A tyrosine on a strand of the target, flanked by leucines and a nearby aspartate, marks the site for this small helical binder. The target is a DSBA-like thioredoxin domain-containing protein from Actinomycetota. Every structure and every change in binding described here comes from computation, and none has been measured.

Target sequence: MIDLVVYGDFNCPFSALASERVDELERRGIATVEWRAVEHDRGIPAAGVEISGDVAQMLTDELAQIRGLLDRGEPDRLQLPIRQVNTRLAITRYAGAPNESRPELRHEIFASHWQRAERIDDAVVLDDLGAGPANNVAAEEWRAAWQAATDPIVPVLVLPDGYVSRGLGALARLAGLLA

Starting binder: SLKSLFEEFKGMSKEELEKRLKSLYERADKLEKEDKEKGGGDPSIKSQIFDIYDEIFAIRLYLYLKAQQ

That tyrosine is the target's Tyr163. Around it lie Ile2 and Leu159 on strands, Pro160 and Asp161 in a loop, and Arg173 and Leu177 on a helix. The binder meets them mainly with its third helix. Each mutant is compared with the baseline, the best design so far.

What does Arg60→His do? In the binder's third helix, Arg60 lies against the target's Asp161 and Tyr163, forming a salt bridge with the aspartate and a hydrogen bond to its backbone.

Prediction: The mutation is expected to enhance affinity, and it enters the baseline. His60 gives up the salt bridge but touches both residues and hydrogen-bonds to Asp161. A compact ring may fit here better than a long, flexible chain. The binder's Leu2, Phe6 and Tyr25 also gain contacts with the target's Arg173, Leu177 and Tyr163, respectively.

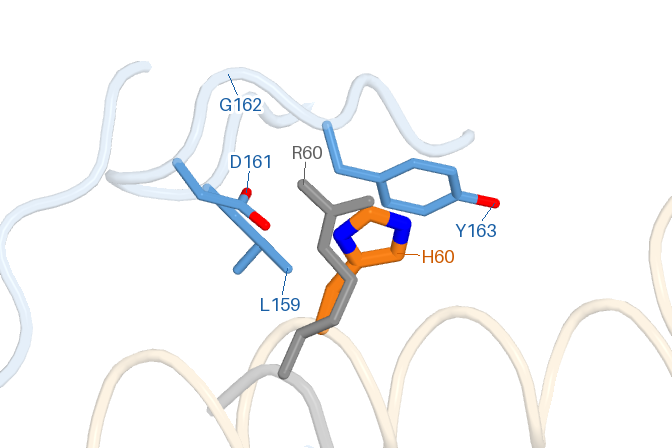
Arg60→His beside the target's Asp161 and Tyr163, with the old side chain gray, the new one orange and target residues blue. Dashes in these pictures mark polar contacts in a single prediction; a bond that most other predictions lack is treated as absent in the text.

Is there room for a hydroxyl, as in Phe57→Tyr? Phe57, on the same helix, nestles among the target's Leu159, Tyr163, Ser165, Ala170, Arg173 and Leu174.

Prediction: Affinity is computed to be lower. Tyr57 retains only Leu159, Tyr163 and Arg173, and the new contacts of the binder's Leu2, Phe6 and Tyr25 disappear. The hydroxyl probably keeps the ring from settling into this largely nonpolar hollow.

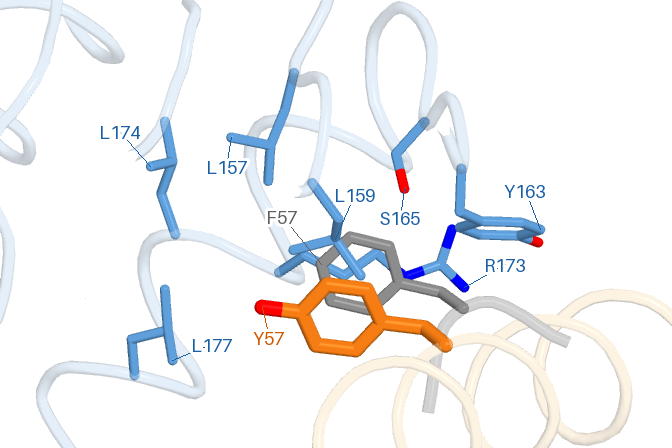
Phe57→Tyr among the target's Leu159, Tyr163, Arg173 and Leu174.

How about Leu2→Trp together with Phe6→Leu? Both sit in the binder's first helix and touch the target's Leu177, and Leu2 also reaches Arg173.

Prediction: This mutant underperforms in silico. Trp2 holds on to Leu177 alone, while Leu6 has no lasting contact with the target. The shorter side chain at 6 may fall short, or the bulkier one at 2 may fit poorly, but the pair cannot be separated.

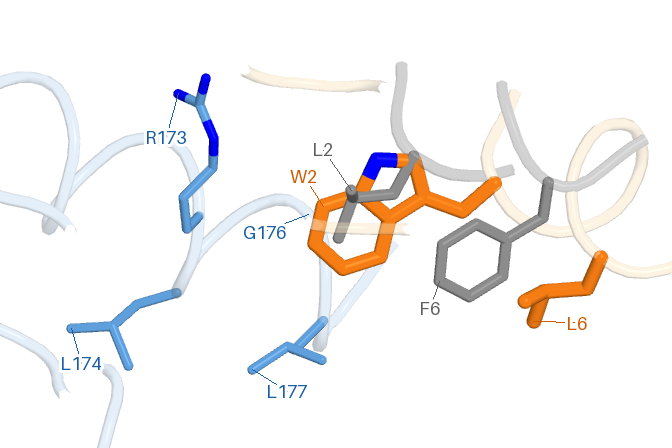
Leu2→Trp and Phe6→Leu near the target's Arg173 and Leu177.

What if the same two positions turn polar, with Leu2→Asn and Phe6→Ser? The original side chains both cover the target's Leu177.

Prediction: The calculation strongly disfavors the pair. Neither new residue keeps a steady hold on the target. Small polar groups are poor partners for a leucine, so the loss of nonpolar cover is a likely cause, though either mutation could carry most of the cost.

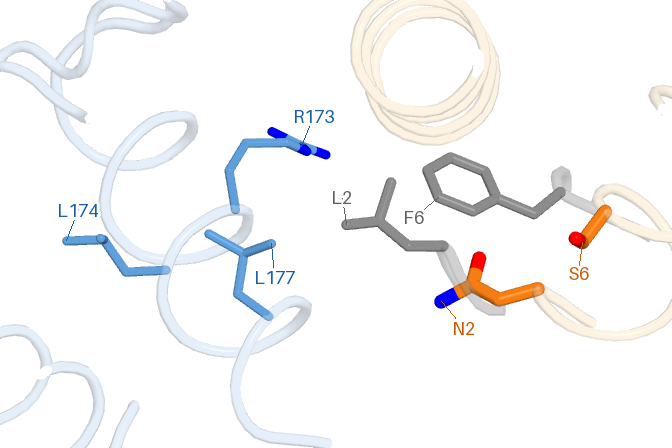
Leu2→Asn and Phe6→Ser facing the target's Arg173 and Leu177.

Back on the third helix, how does Leu61→Phe fare? Leu61 rests against the target's Ile2 and Leu159.

Prediction: It is expected to reduce affinity sharply. Phe61 keeps Ile2 but trades Leu159 for Leu177, which the binder's Phe6 no longer touches. The ring is suitably hydrophobic, so its shape is the more plausible problem.

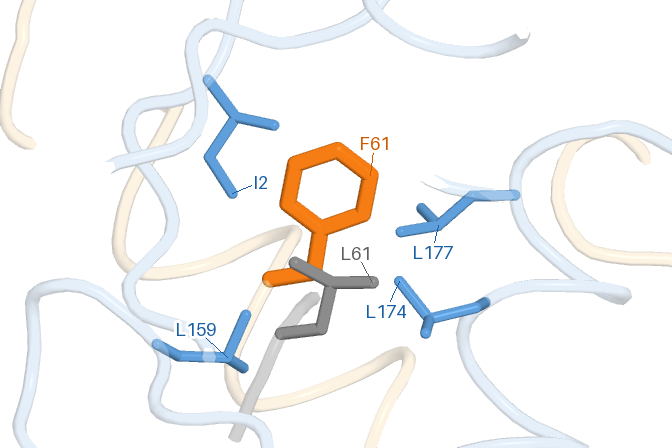
Leu61→Phe with the target's Ile2, Leu159 and Leu177.

And Leu61→Glu? This puts a negative charge where leucine meets the target's Ile2 and Leu159.

Prediction: The mutant does far worse in silico, and the model cannot place it on the target with confidence. There are no reliable contacts to read, but burying a carboxylate against hydrocarbon side chains is generally costly.

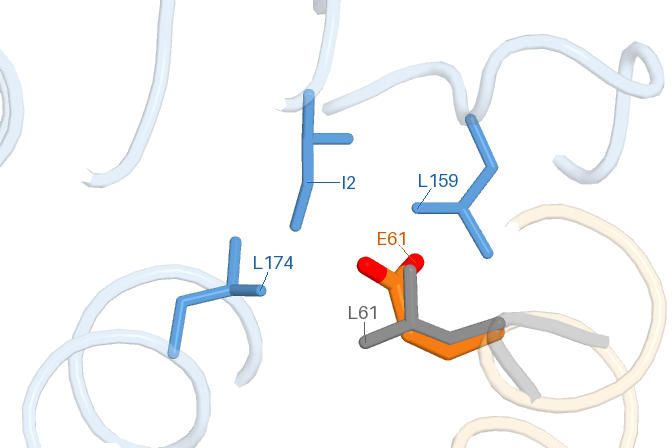
Leu61→Glu, overlaid on the baseline's pose, near the target's Ile2 and Leu159.

What about a smaller side chain, Leu61→Thr? The leucine it replaces spans the target's Ile2 and Leu159.

Prediction: Predicted affinity is lower, though the drop is milder than with phenylalanine or glutamate. Thr61 touches only Ile2. It seems too short to fill the space, and its branching next to the backbone is less suited to a helix.

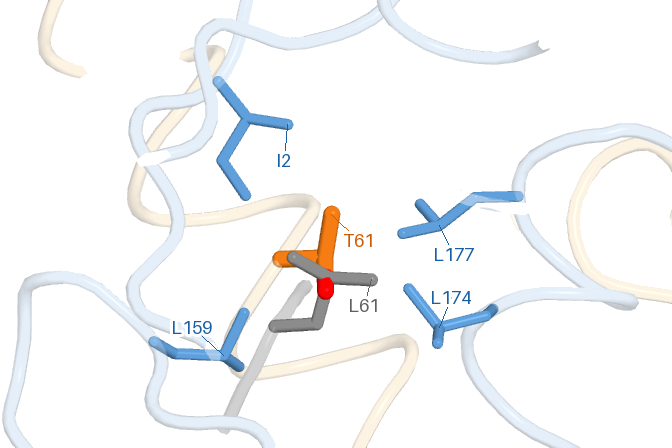
Leu61→Thr beside the target's Ile2 and Leu159.

How does the site respond to His60→Ile? The binder's histidine leans on the target's Tyr163 and Asp161 and hydrogen-bonds to the latter.

Prediction: The mutation is predicted to be highly deleterious. Ile60 touches Leu159 and Tyr163 but loses Asp161 entirely. Having no polar group to offer the aspartate probably costs more than the added hydrophobic contact returns.

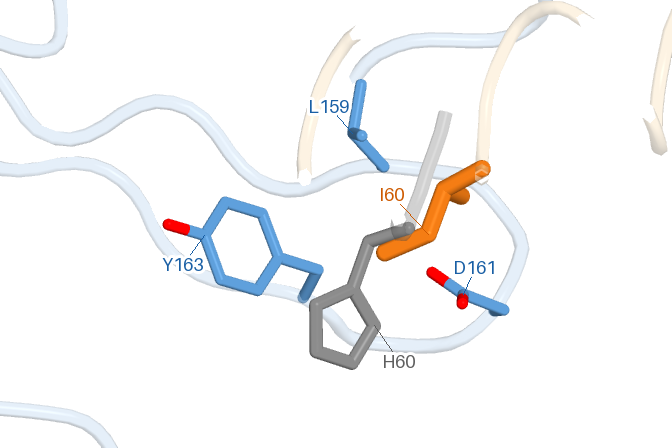
His60→Ile with the target's Leu159, Asp161 and Tyr163.

What happens with Tyr64→Met? Near the end of the binder's third helix, Tyr64 lies against the target's Pro160.

Prediction: The calculation disfavors it. Met64 still reaches Pro160, although the binder's Leu2, Phe6 and Tyr25 each lose a contact. Aromatic rings stack well on proline, and a flexible methionine may be a poorer substitute.

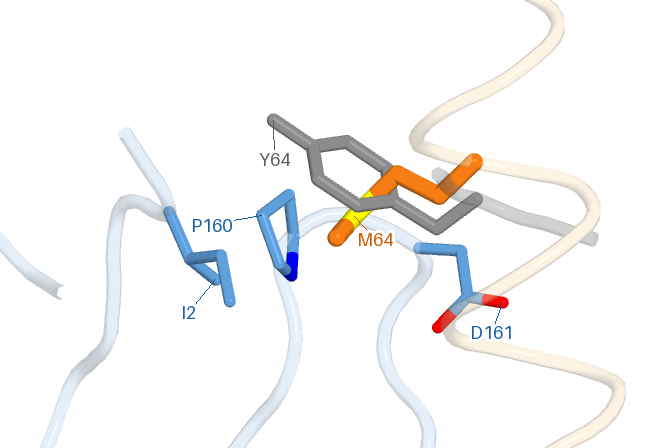
Tyr64→Met next to the target's Pro160.

What comes of combining Glu32→Ile and His60→Lys? Glu32, in the binder's second helix, makes no consistent contact with the target, whereas His60 engages Asp161 and Tyr163.

Prediction: Computed affinity is much lower. Ile32 stays clear of the target, and Lys60 touches both of histidine's partners, with a salt bridge to Asp161 in place of the hydrogen bond. As with arginine, a long charged chain may suit this spot less well, but an effect of Ile32 on the binder's own fold cannot be excluded.

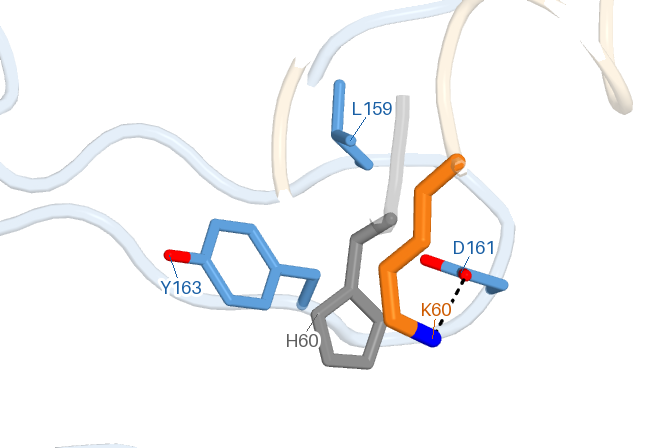
His60→Lys beside the target's Asp161 and Tyr163.

How do two neighboring aromatics, His60→Tyr and Leu61→Phe, behave? The old residues together cover the target's Asp161, Tyr163, Ile2 and Leu159.

Prediction: The pair underperforms badly in silico, and no trustworthy binding arrangement emerges. Leu61→Phe was already very costly alone, so this says little about tyrosine at 60.

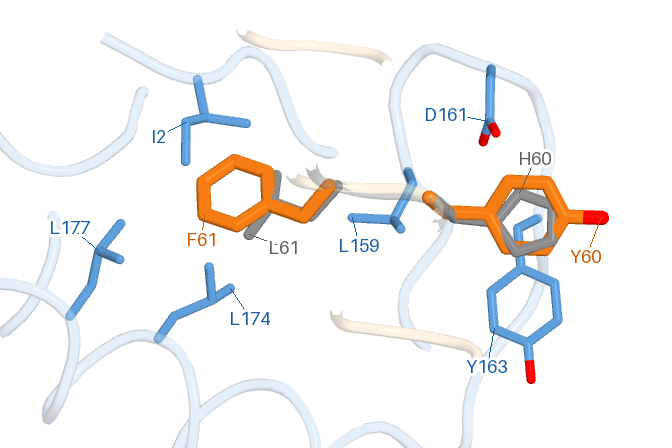
His60→Tyr and Leu61→Phe, overlaid on the baseline's pose, near the target's Ile2, Leu159, Asp161 and Tyr163.

Where does Leu61→Met land? Methionine is about the size of the leucine that touches the target's Ile2 and Leu159, but unbranched.

Prediction: A large loss of affinity is expected. Met61 keeps both partners and adds Leu177, so its own contacts do not explain the result. Elsewhere, the binder's Leu2, Phe6 and Phe57 each lose a partner, hinting that leucine's exact shape helps seat the binder.

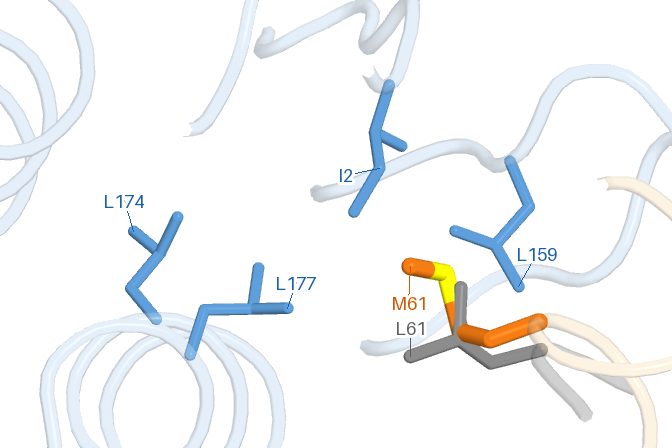
Leu61→Met among the target's Ile2, Leu159 and Leu177.

What is the effect of Tyr53→Gln? In the baseline, this third-helix tyrosine only grazes the target's Tyr163.

Prediction: The mutation is predicted to be beneficial and joins His60 in the baseline. Gln53 has no persistent contact with the target, so the interface offers no clear explanation. Glutamine's compatibility with an exposed helix may contribute.

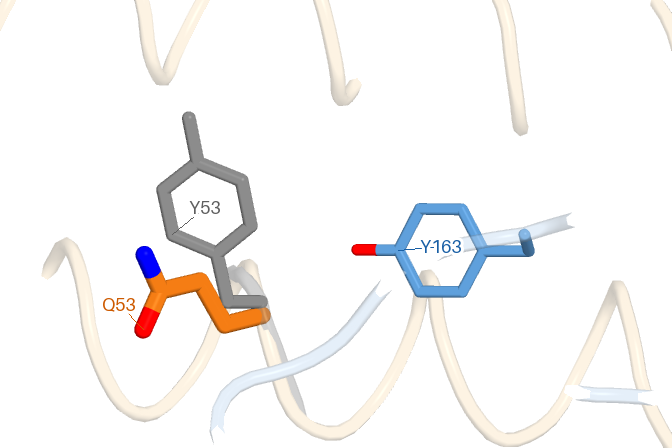
Tyr53→Gln near the target's Tyr163.

What does Phe57→Glu do? The binder's phenylalanine sits between the target's Leu159, Tyr163, Arg173 and Leu174, with Ser165 and Ala170 alongside.

Prediction: It is heavily disfavored by the calculation. Glu57 hydrogen-bonds to Ser165 and to the backbone of Gly167 and Ala170, but lets go of Leu159, Arg173 and Leu174. Those bonds apparently cannot repay the lost packing and the cost of stripping water from a charge.

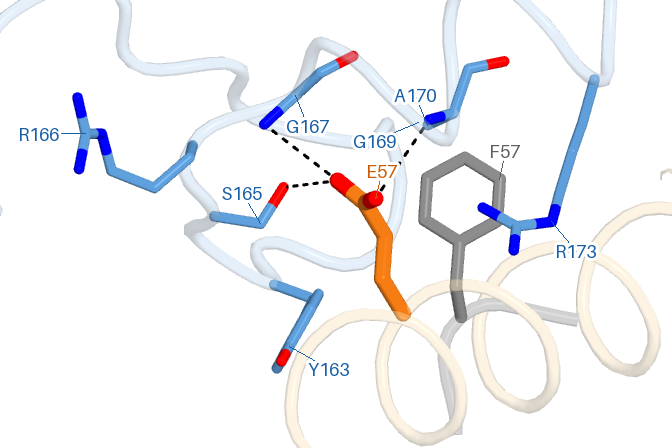
Phe57→Glu with the target's Tyr163, Ser165, Gly167 and Ala170.

How about Asp54→Ser with Tyr64→Trp? On the binder's third helix, Asp54 forms a salt bridge with the target's Arg173, and Tyr64 lies on Pro160.

Prediction: This mutant outperforms the baseline in silico, and both mutations are kept. Ser54 merely brushes Arg173, while Trp64 covers Ile2 as well as Pro160. The binder's Phe57 shifts toward Leu157 and Leu177, away from Ser165, Ala170 and Leu174. The broader ring is a plausible source of the gain, but neither mutation was tested alone.

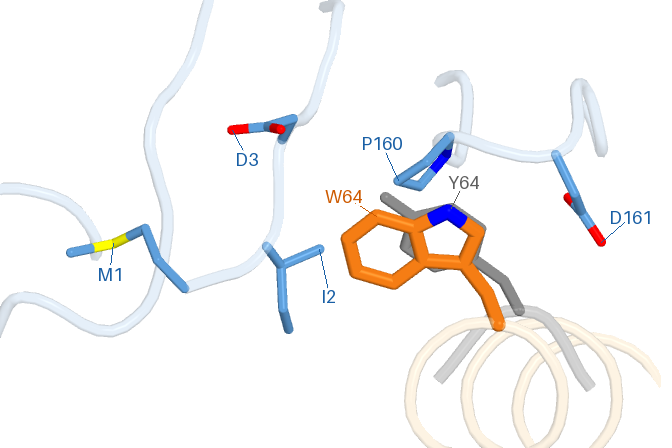
Tyr64→Trp beside the target's Ile2 and Pro160.

What about a positive charge, Leu61→Arg? The binder's leucine still sits against the target's Ile2 and Leu159.

Prediction: Modelled affinity falls steeply, and the binder moves to a different pose. There, Arg61 touches the target's Phe14, forms a salt bridge with Glu62 and hydrogen-bonds to Gln65. The move suggests that the original nonpolar patch cannot accommodate the charge.

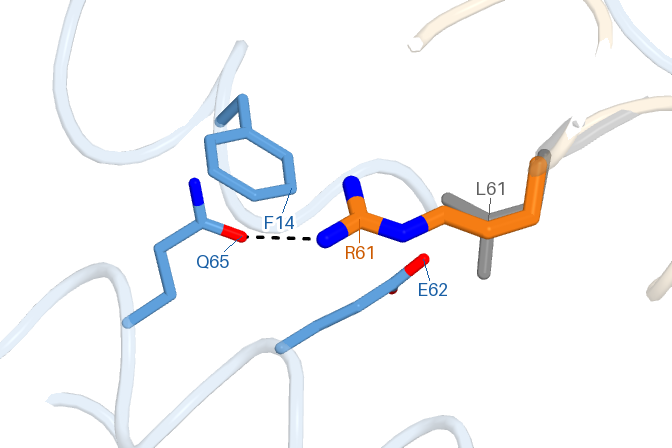
Leu61→Arg, with the previous binder overlaid on the new pose, near the target's Phe14, Glu62 and Gln65.

The best design overall carries Tyr53→Gln, Asp54→Ser, Arg60→His and Tyr64→Trp. Its predicted binding is far better than that of the starting binder, and its interface is modelled with confidence.

Final binder: SLKSLFEEFKGMSKEELEKRLKSLYERADKLEKEDKEKGGGDPSIKSQIFDIQSEIFAIHLYLWLKAQQ

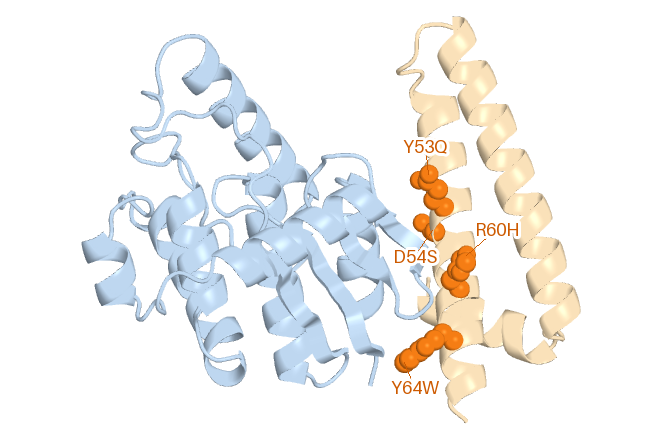
The final complex, with the target pale blue, the binder pale orange and the side chains that differ from the start as orange spheres.

For this target, the predictions favor a closely fitted nonpolar core with one polar anchor. The binder's position 57 does best with phenylalanine, set among the target's Leu159, Tyr163 and Arg173. Position 61 calls for leucine against Ile2 and Leu159, since even other hydrophobic residues fare poorly. At 60, the favored side chain is histidine, which rests on Tyr163 while hydrogen-bonding to Asp161. A broad aromatic at 64 suits Pro160 and Ile2, and the first helix is best left with Leu2 and Phe6 near Leu177.

The calculations argue against charge at 57 or 61, a hydroxyl on the ring at 57, a purely nonpolar residue at 60, and small polar residues at 2 and 6 together. Position 53 needs no aromatic ring, and the best design does without the starting salt bridges at 54 and 60.